The starting design was a 70-residue helical minibinder set against a protein from Vanilla planifolia, annotated as containing a bifunctional inhibitor/plant lipid transfer protein/seed storage helical domain.

Target sequence: MANQRSVEILCVMLVLSLHSNSPPLASAFNCAGMALWLKGCVPYVFGMTPTPSLDCCKGVIGWRNGATSVHERRKGCLCLKALLLAPGIDLHHVAALPAMCHCNIGFPIANSTRCST

Starting binder: MSELSEEEREVLELLNALPPEAPRFGAKKLGLKDPRAFARAIIKGMRKAGIEPSPEMRERLEEFAERLYR

Folding the sequences together gives this model.
Amino acid sequence: MANQRSVEILCVMLVLSLHSNSPPLASAFNCAGMALWLKGCVPYVFGMTPTPSLDCCKGVIGWRNGATSVHERRKGCLCLKALLLAPGIDLHHVAALPAMCHCNIGFPIANSTRCST
Amino acid sequence: MSELSEEEREVLELLNALPPEAPRFGAKKLGLKDPRAFARAIIKGMRKAGIEPSPEMRERLEEFAERLYR
Repeated sequence: MANQRSVEILCVMLVLSLHSNSPPLASAFNCAGMALWLKGCVPYVFGMTPTPSLDCCKGVIGWRNGATSVHERRKGCLCLKALLLAPGIDLHHVAALPAMCHCNIGFPIANSTRCST
Repeated sequence: MSELSEEEREVLELLNALPPEAPRFGAKKLGLKDPRAFARAIIKGMRKAGIEPSPEMRERLEEFAERLYR
């Protein structure tokens, strides 16, 4: 039974659902936010699976598209280098991730990468 | 006020954001049998990347590792 309060609650729930599907700008530009975008990649980057999932690649594309300034791209580069420090990370899988997802991120993911730009 | 550098905070943020099964899998893969061995592996990686971990960072890494092995 719909009434004024039920309609208002439904509208708030719909708005919250739409906002939860939008990439938050702040989370795209810190390492916790990167981990959320790339959550589907976790099995691949730790060597649990031989290829990245569709969810992983969608996350890579979304994460790259959120980084629009030099500062944001530098932060993303630093976060990816921090990922390489996780014990047991598969360095070859992480390095291959942009090619496997057909997503150019503009720099190689390696310990030697300089994130100055 | 935190004593951690930006790079040190980024490492901790990333580690805390991972699903815990991922670093546990990595620890098993590398034969890291206790929390101190896990923390030392991260410290070694940070040094190879040119980041000397502060005493506070070492404490934070040991605390993270102890939670992981709990």

The binder's first helix lay across the target's Cys31, Ala32, Ala82 and Leu83, with glutamates forming salt bridges to target Lys75. The following loop and second helix covered the target's Val42, Phe46 and Met48, while the second and third helices gathered around a target loop bearing Pro87 and Gly88. None of these binders was made or tested, so all structures and binding effects are predictions. Each trial added mutations to the template, the best design up to that point.

The first trial combined Glu6→Ala and Ala22→Leu. Glu6 had formed a salt bridge with target Lys75, and Ala22 had rested against target Phe46. Predicted affinity decreased sharply, and the variant could not be placed reliably. Losing a charge pair or crowding Phe46 with a larger side chain could each have contributed.

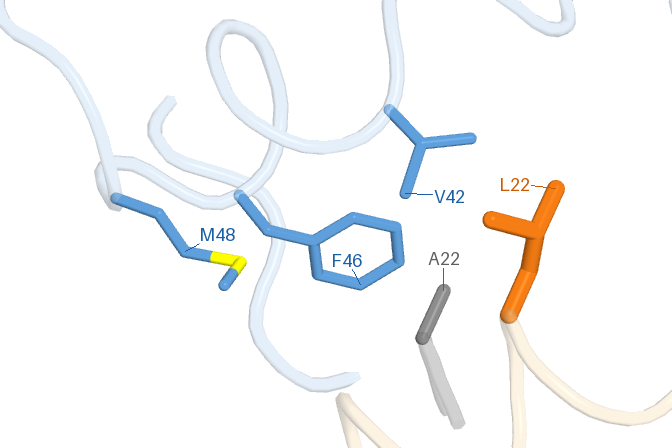
Ala22→Leu near target Val42, Phe46 and Met48, with the old side chain gray, the new one orange and target residues blue. In every panel, a dashed line is a polar contact in that particular model; the text follows the consensus of the predictions, so the two can differ.

Next came Leu14→Phe and Phe38→Leu. Leu14 had nestled among the target's Cys31, Ala82 and Leu83, while Phe38 leaned on its Pro87. The pair was predicted to weaken binding greatly, leaving no dependable pose. A rigid ring may fit poorly at position 14, and leucine may cover the proline less well than phenylalanine.

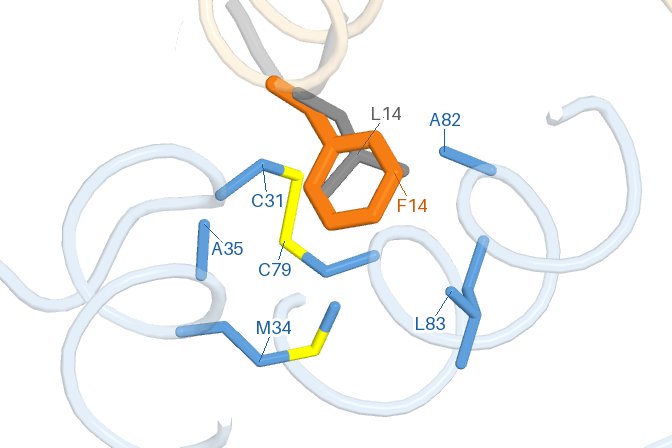
Leu14→Phe among target Cys31, Ala35, Cys79, Ala82 and Leu83.

Trial 3 tried Val11→Ser, at a residue grazing target Ala82 and Leu85, and Leu32→Ile, at one lying against target Pro87. The modelled interaction got weaker. Ser11 kept only a faint contact with Ala82, and Ile32 scarcely reached Pro87. Isoleucine branches closer to the backbone than leucine, which may have loosened the fit around the proline.

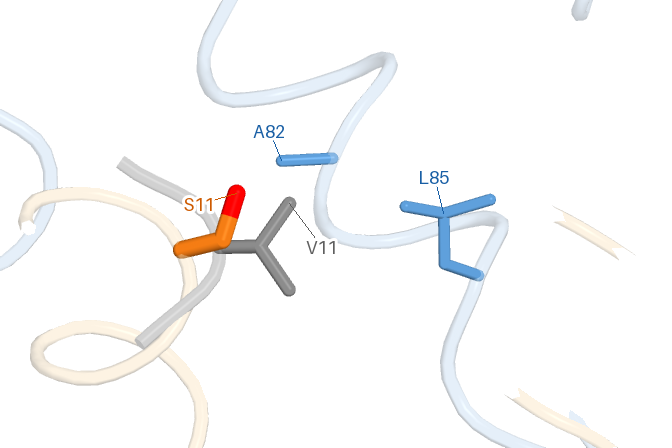
Val11→Ser beside target Ala82 and Leu85.

In trial 4, Glu10→Arg replaced a residue that touched target Cys31 and formed a salt bridge with target Lys75, while Ala22→Ile altered the contact with target Phe46. This was expected to hurt. The binder shifted, Arg10 found no lasting partner, and Ile22 only brushed the target. The binder's Glu6 also lost its salt bridge. Repulsion from Lys75 or extra bulk at position 22 could explain the movement.

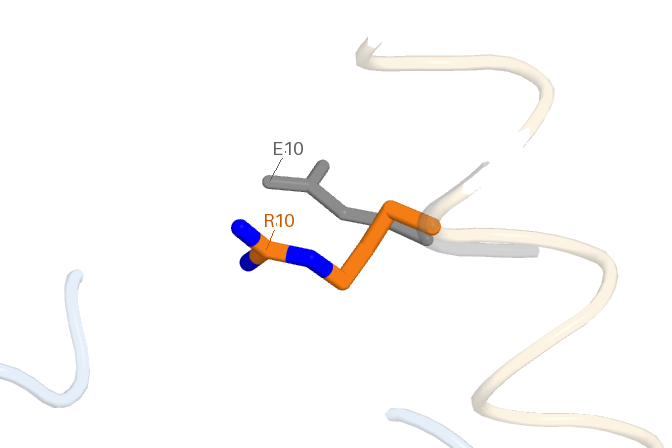
Glu10→Arg, with the old binder laid onto the new pose and no target residue close enough to draw.

Ala27→Ser and Leu30→Asn followed. Ala27 had sat at the edge of target Pro87, and Leu30 had covered both that proline and Gly88. By the model, this variant was far less likely to bind, and its position was uncertain. Both mutations put polar groups beside a proline ring, which has no hydrogen bond to offer them.

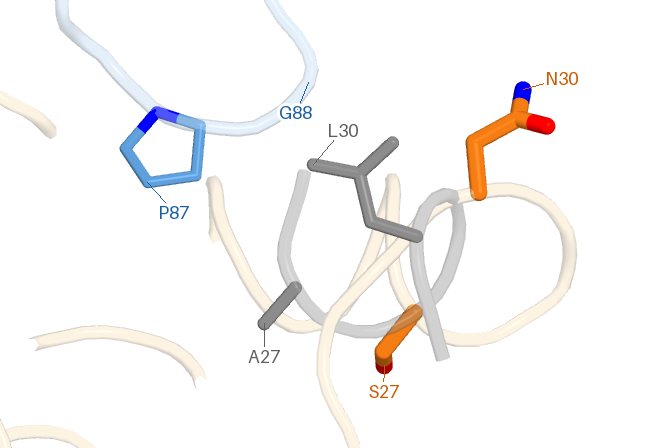
Leu30→Asn and Ala27→Ser near target Pro87 and Gly88, overlaid on the earlier pose.

Trial 6 paired Phe25→Asn with Lys29→Arg. Phe25 had lain over target Phe46 and Met48, and Lys29 had donated a hydrogen bond to the backbone of target Gly88. Predicted affinity fell steeply, with no trustworthy pose to inspect. Asparagine is a poor helix former and arginine has a bulkier tip than lysine, but the cause remained unresolved.

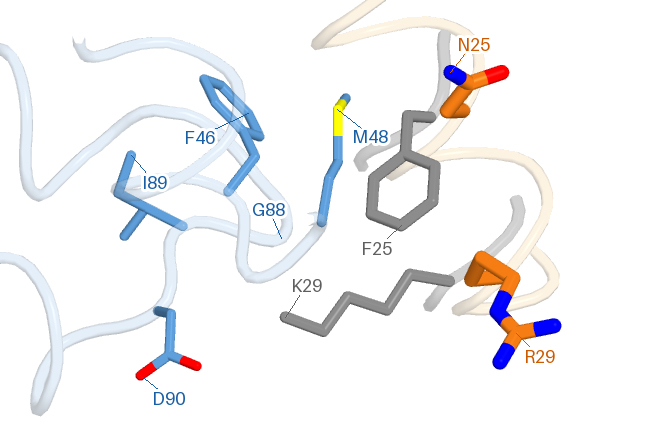
Lys29→Arg and Phe25→Asn near target Phe46, Met48, Gly88 and Asp90, overlaid on the earlier pose.

Trial 7 made Ala22→Ile and Gly26→Phe. Ala22 had met target Phe46, and Gly26 had lightly touched the target's Phe46, Pro87 and Gly88. The combination was expected to hurt badly, and no convincing arrangement emerged. The second helix probably approached the target too closely here to accommodate so much added bulk.

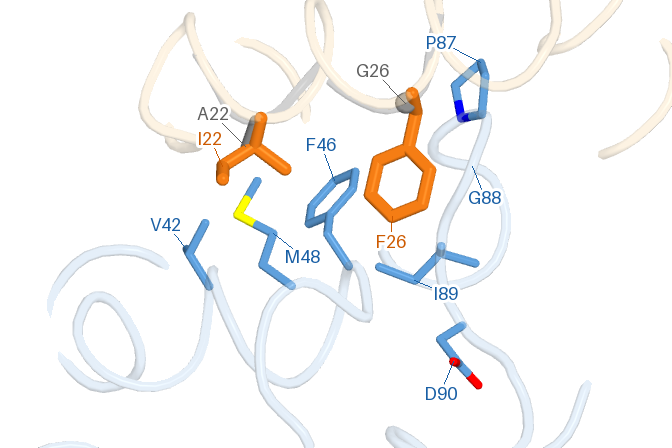
Ala22→Ile and Gly26→Phe near target Val42, Phe46, Pro87 and Gly88, overlaid on the earlier pose.

Then came Ile42→Val, at a contact with target Pro87, and Arg70→Ala, at a terminal residue with no regular target partner. These were predicted to strengthen binding, and the variant became the template. The new valine still met Pro87, although binder Ala41 eased away from it. Binder Glu13 gained a hydrogen bond to the backbone of target Cys31, and binder Leu15 reached target Ala86. A slightly smaller side chain may have let the helices settle, though neither mutation was tried alone.

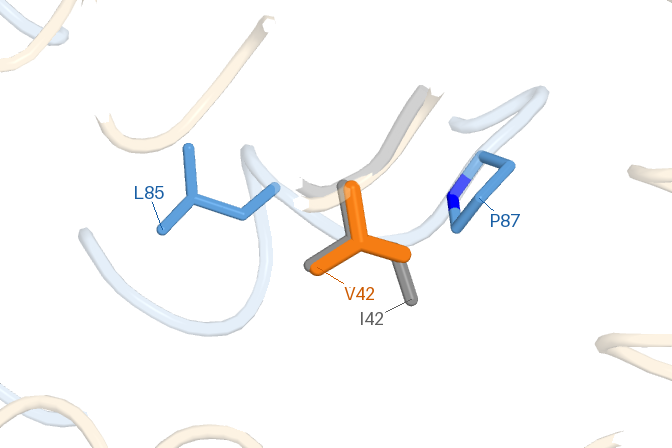
Ile42→Val beside target Leu85 and Pro87.

Trial 9 introduced Leu14→Met and Ala41→Asn. In the template, Leu14 touched target Ala82 and Leu83, while Ala41 only skimmed target Pro87. Predicted affinity increased, and both mutations were carried forward. Met14 reached the target's Cys31, Cys79 and Leu83, and Asn41 sat against Pro87. Binder Leu18 also gained contact with Leu83, and binder Glu13 added a hydrogen bond to the backbone of target Ala32. Flexible, unbranched methionine may suit this hydrophobic hollow, but the asparagine could share the credit.

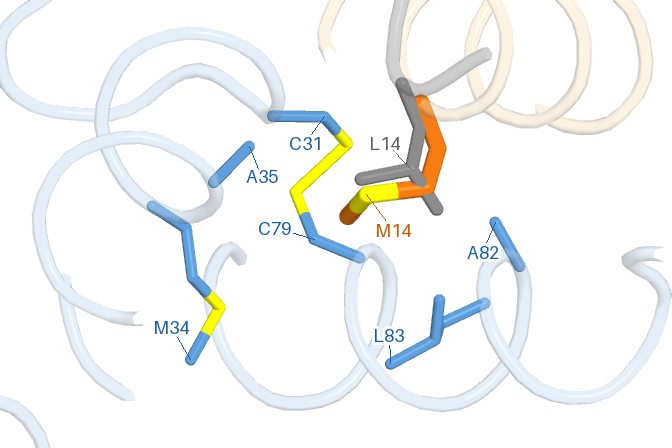
Leu14→Met among target Cys31, Cys79, Ala82 and Leu83.

Glu10→Pro and Phe25→Tyr came next. Glu10 had been touching target Cys31 and pairing with target Lys75, and Phe25 had covered target Phe46 and Met48. The modelled interaction was about as strong as before, so the template stayed. Tyr25 kept the same partners, and Pro10 met target Leu78. Binder Glu6 lost its bridge to Lys75 too, but binder Glu13 formed one, perhaps compensating.

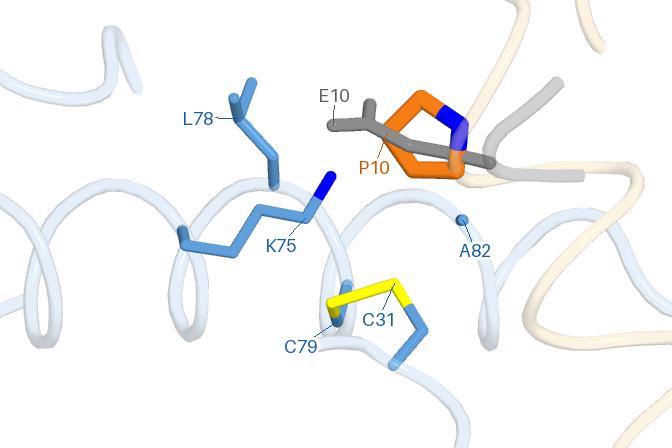
Glu10→Pro near target Cys31, Lys75 and Leu78.

Trial 11 combined Met14→Asp, in the hollow lined by target Cys31, Cys79 and Leu83, with Met46→Gln, at a slight contact with target Leu85. Binding was predicted to weaken drastically, and the model found no reliable placement. Burying a charge among nonpolar side chains is costly, which makes Asp14 a plausible cause, although Gln46 may have added to it.

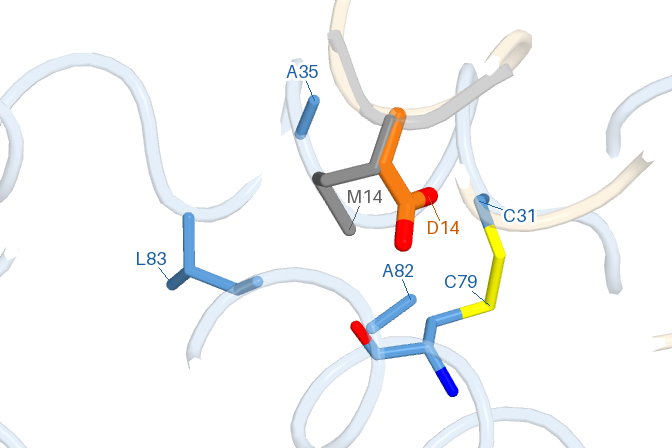
Met14→Asp near target Cys31, Cys79 and Leu83, overlaid on the earlier pose.

Trial 12 tried Phe25→Arg and Lys29→Gln, replacing the ring over target Phe46 and Met48 and the hydrogen bond donor to target Gly88. Predicted affinity hardly moved, and neither mutation was kept. Arg25 lay along Met48 and bonded to the backbone of Phe46, while Gln29 only grazed Gly88. The new hydrogen bond may have offset the lost one.

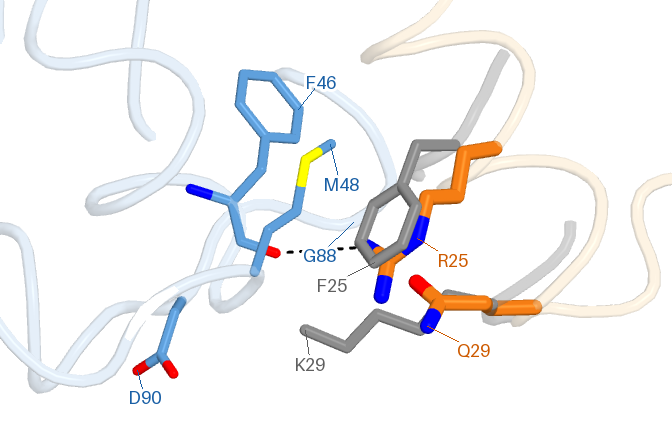
Phe25→Arg and Lys29→Gln near target Phe46, Met48 and Gly88.

Val11→Lys and the binder's Val42→Ala followed, at residues touching target Ala82 and Pro87, respectively. The modelled interaction got much weaker. Lys11 made a hydrogen bond to the backbone of target Leu85, and Ala42 still met Pro87, but binder Leu32 lost its hold on that proline. Alanine may have been too small to support the surrounding cluster, though the contacts alone don't explain so large a drop.

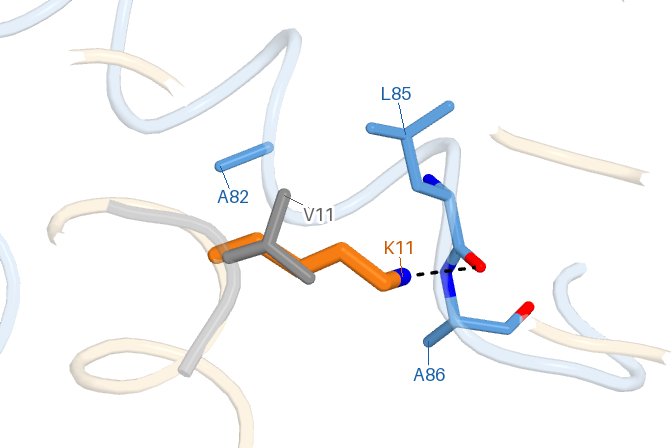
Val11→Lys beside target Ala82, Leu85 and Ala86.

In trial 14, Ala22→Met changed the residue facing target Phe46, and Leu30→Glu changed one covering target Pro87 and Gly88. The variant was less likely to bind, by the model. Met22 touched both Phe46 and target Val42, and Glu30 kept the leucine's partners. Contact alone was evidently not enough, perhaps because methionine crowded the surface or glutamate brought charge against a nonpolar ring.

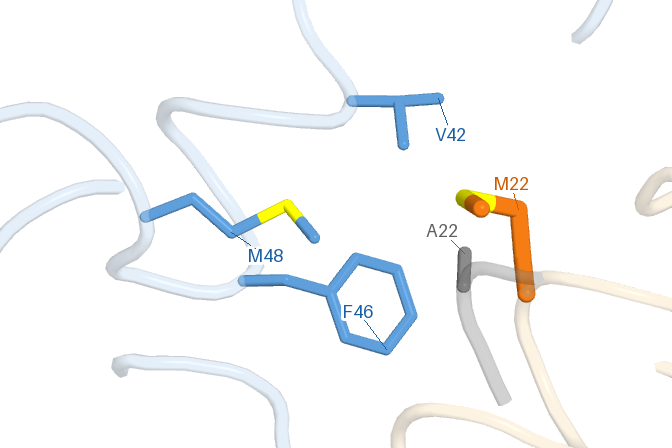
Ala22→Met near target Val42, Phe46 and Met48.

Trial 15 made Val11→Ala and Pro23→Ala. Val11 had rested on target Ala82, and Pro23 had brushed target Phe46. The pair was expected to make little difference and was set aside. Ala11 kept light contact with Ala82 and target Leu85, while Ala23 no longer met the target consistently. Binder Glu6 switched from target Lys75 to Arg74. Both mutated positions seemed peripheral enough to accept a small nonpolar residue.

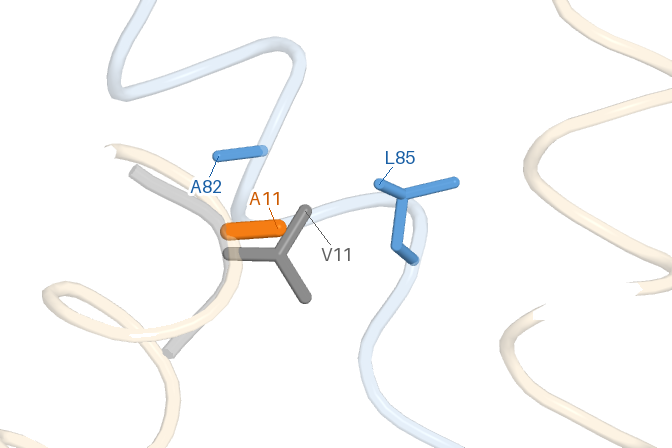
Val11→Ala beside target Ala82 and Leu85.

Next were Phe25→Ala, over target Phe46 and Met48, and Leu30→Met, over target Pro87 and Gly88. Predicted binding stayed about level, leaving the template in place. Met30 preserved the leucine's contacts, but Ala25 just reached Met48, and binder Lys29 lost its hydrogen bond to Gly88. The ring and that bond therefore looked dispensable, unless methionine made up for them.

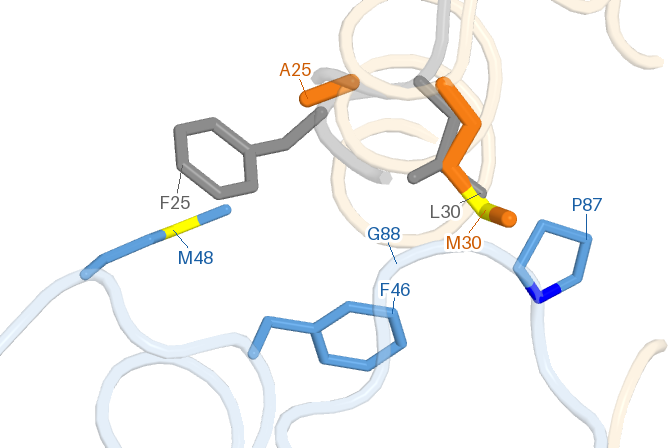
Leu30→Met and Phe25→Ala near target Phe46, Met48, Pro87 and Gly88.

Trial 17 paired Glu13→Asp with Ala27→Asn. Glu13 had lain against the target's Asn30, Cys31 and Ala32, bonding to the backbone of the latter two, and Ala27 had skimmed target Pro87. Predicted affinity decreased heavily, and the pose became unreliable. Aspartate may be too short to reach that backbone, and position 27 may have little room for a larger, polar group.

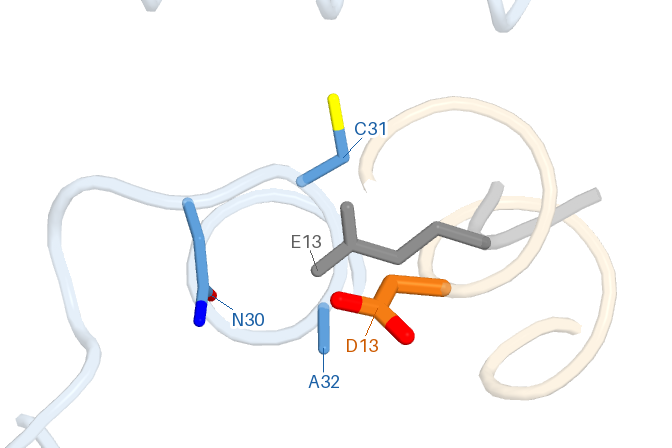
Glu13→Asp near target Asn30, Cys31 and Ala32.

Trial 18 introduced Ala22→Gly and Gly45→Ser. Ala22 had pressed against target Phe46, while Gly45 had made only slight contact with target Leu85. The mutations were expected to help, and this variant became the template. Gly22 touched the target lightly, binder Pro23 now settled against Phe46, and Ser45 met Leu85, although binder Glu13 lost its bond to target Ala32. Removing a methyl group may have let the second helix sit closer, while serine may have filled a small gap.

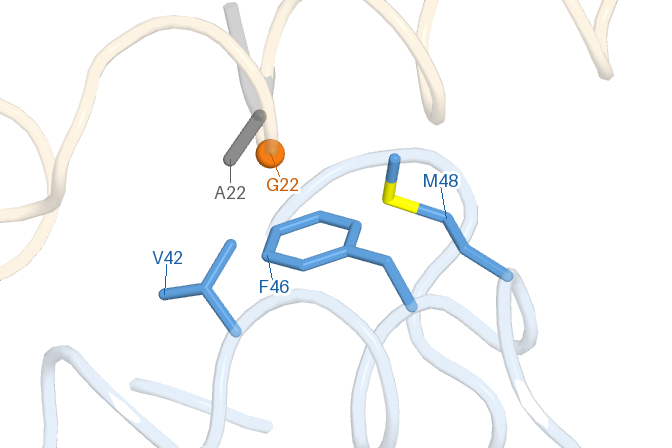
Ala22→Gly near target Val42, Phe46 and Met48.

Trial 19 combined Leu18→His and Met46→Asp. Leu18 had tucked among the target's Ala35, Phe46 and Leu83, and Met46 had grazed target Leu85. By the model, binding became much less likely, with no credible pose. Both mutations replaced hydrophobic side chains with polar ones, probably disturbing the interface, the binder's own core, or both.

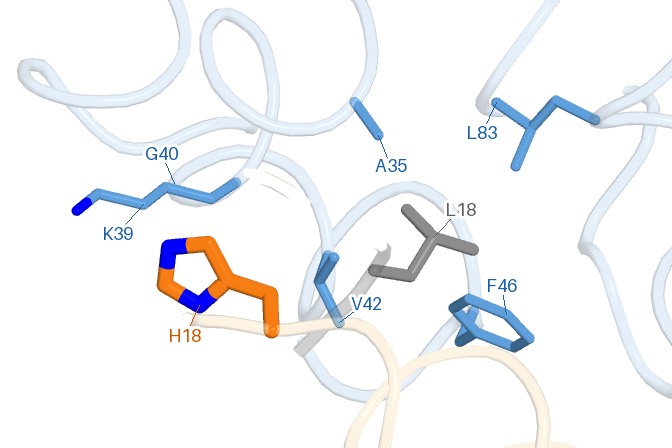
Leu18→His near target Ala35, Val42, Phe46 and Leu83, overlaid on the earlier pose.

The best design overall came from trial 18 and carried Leu14→Met, Ala22→Gly, Ala41→Asn, Ile42→Val, Gly45→Ser and Arg70→Ala. It was predicted to bind far more strongly than the start, with a confidently modelled interface.

Final binder: MSELSEEEREVLEMLNALPPEGPRFGAKKLGLKDPRAFARNVIKSMRKAGIEPSPEMRERLEEFAERLYA

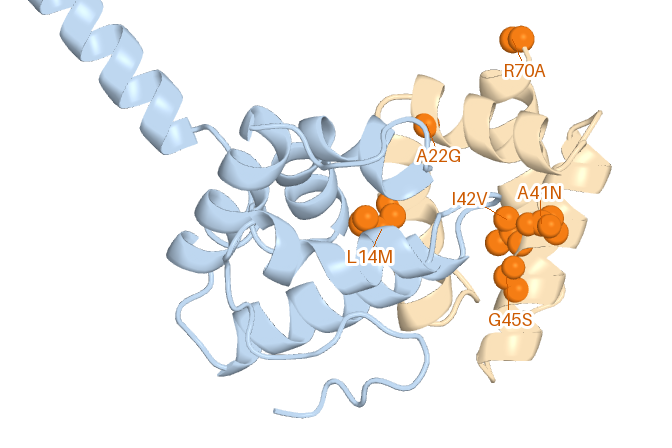
The final complex, with the target pale blue, the binder pale orange and side chains that differ from the start as orange spheres.

Because mutations came in pairs, the lessons for single positions are inferences. The predictions favor aliphatic side chains, Met14 and Leu18 on the binder, in the patch formed by the target's Cys31, Ala35, Phe46, Cys79 and Leu83. They also favor a mostly nonpolar cradle for target Pro87, with leucine or methionine at binder position 30, plus Leu32, Phe38 and Val42, and with Asn41 and Ser45 at the rim. At the polar edge, they favor binder Glu13 reaching the backbone of target Cys31, and at least one glutamate near target Lys75.

Binder positions 22, 26 and 27 appear best kept very small, whereas position 25 accepted tyrosine, arginine or alanine. The predictions argue against bulk where the second helix passes target Phe46, an aromatic ring or charge at binder position 14, and polar replacements at binder positions 11, 18, 27, 30 and 46.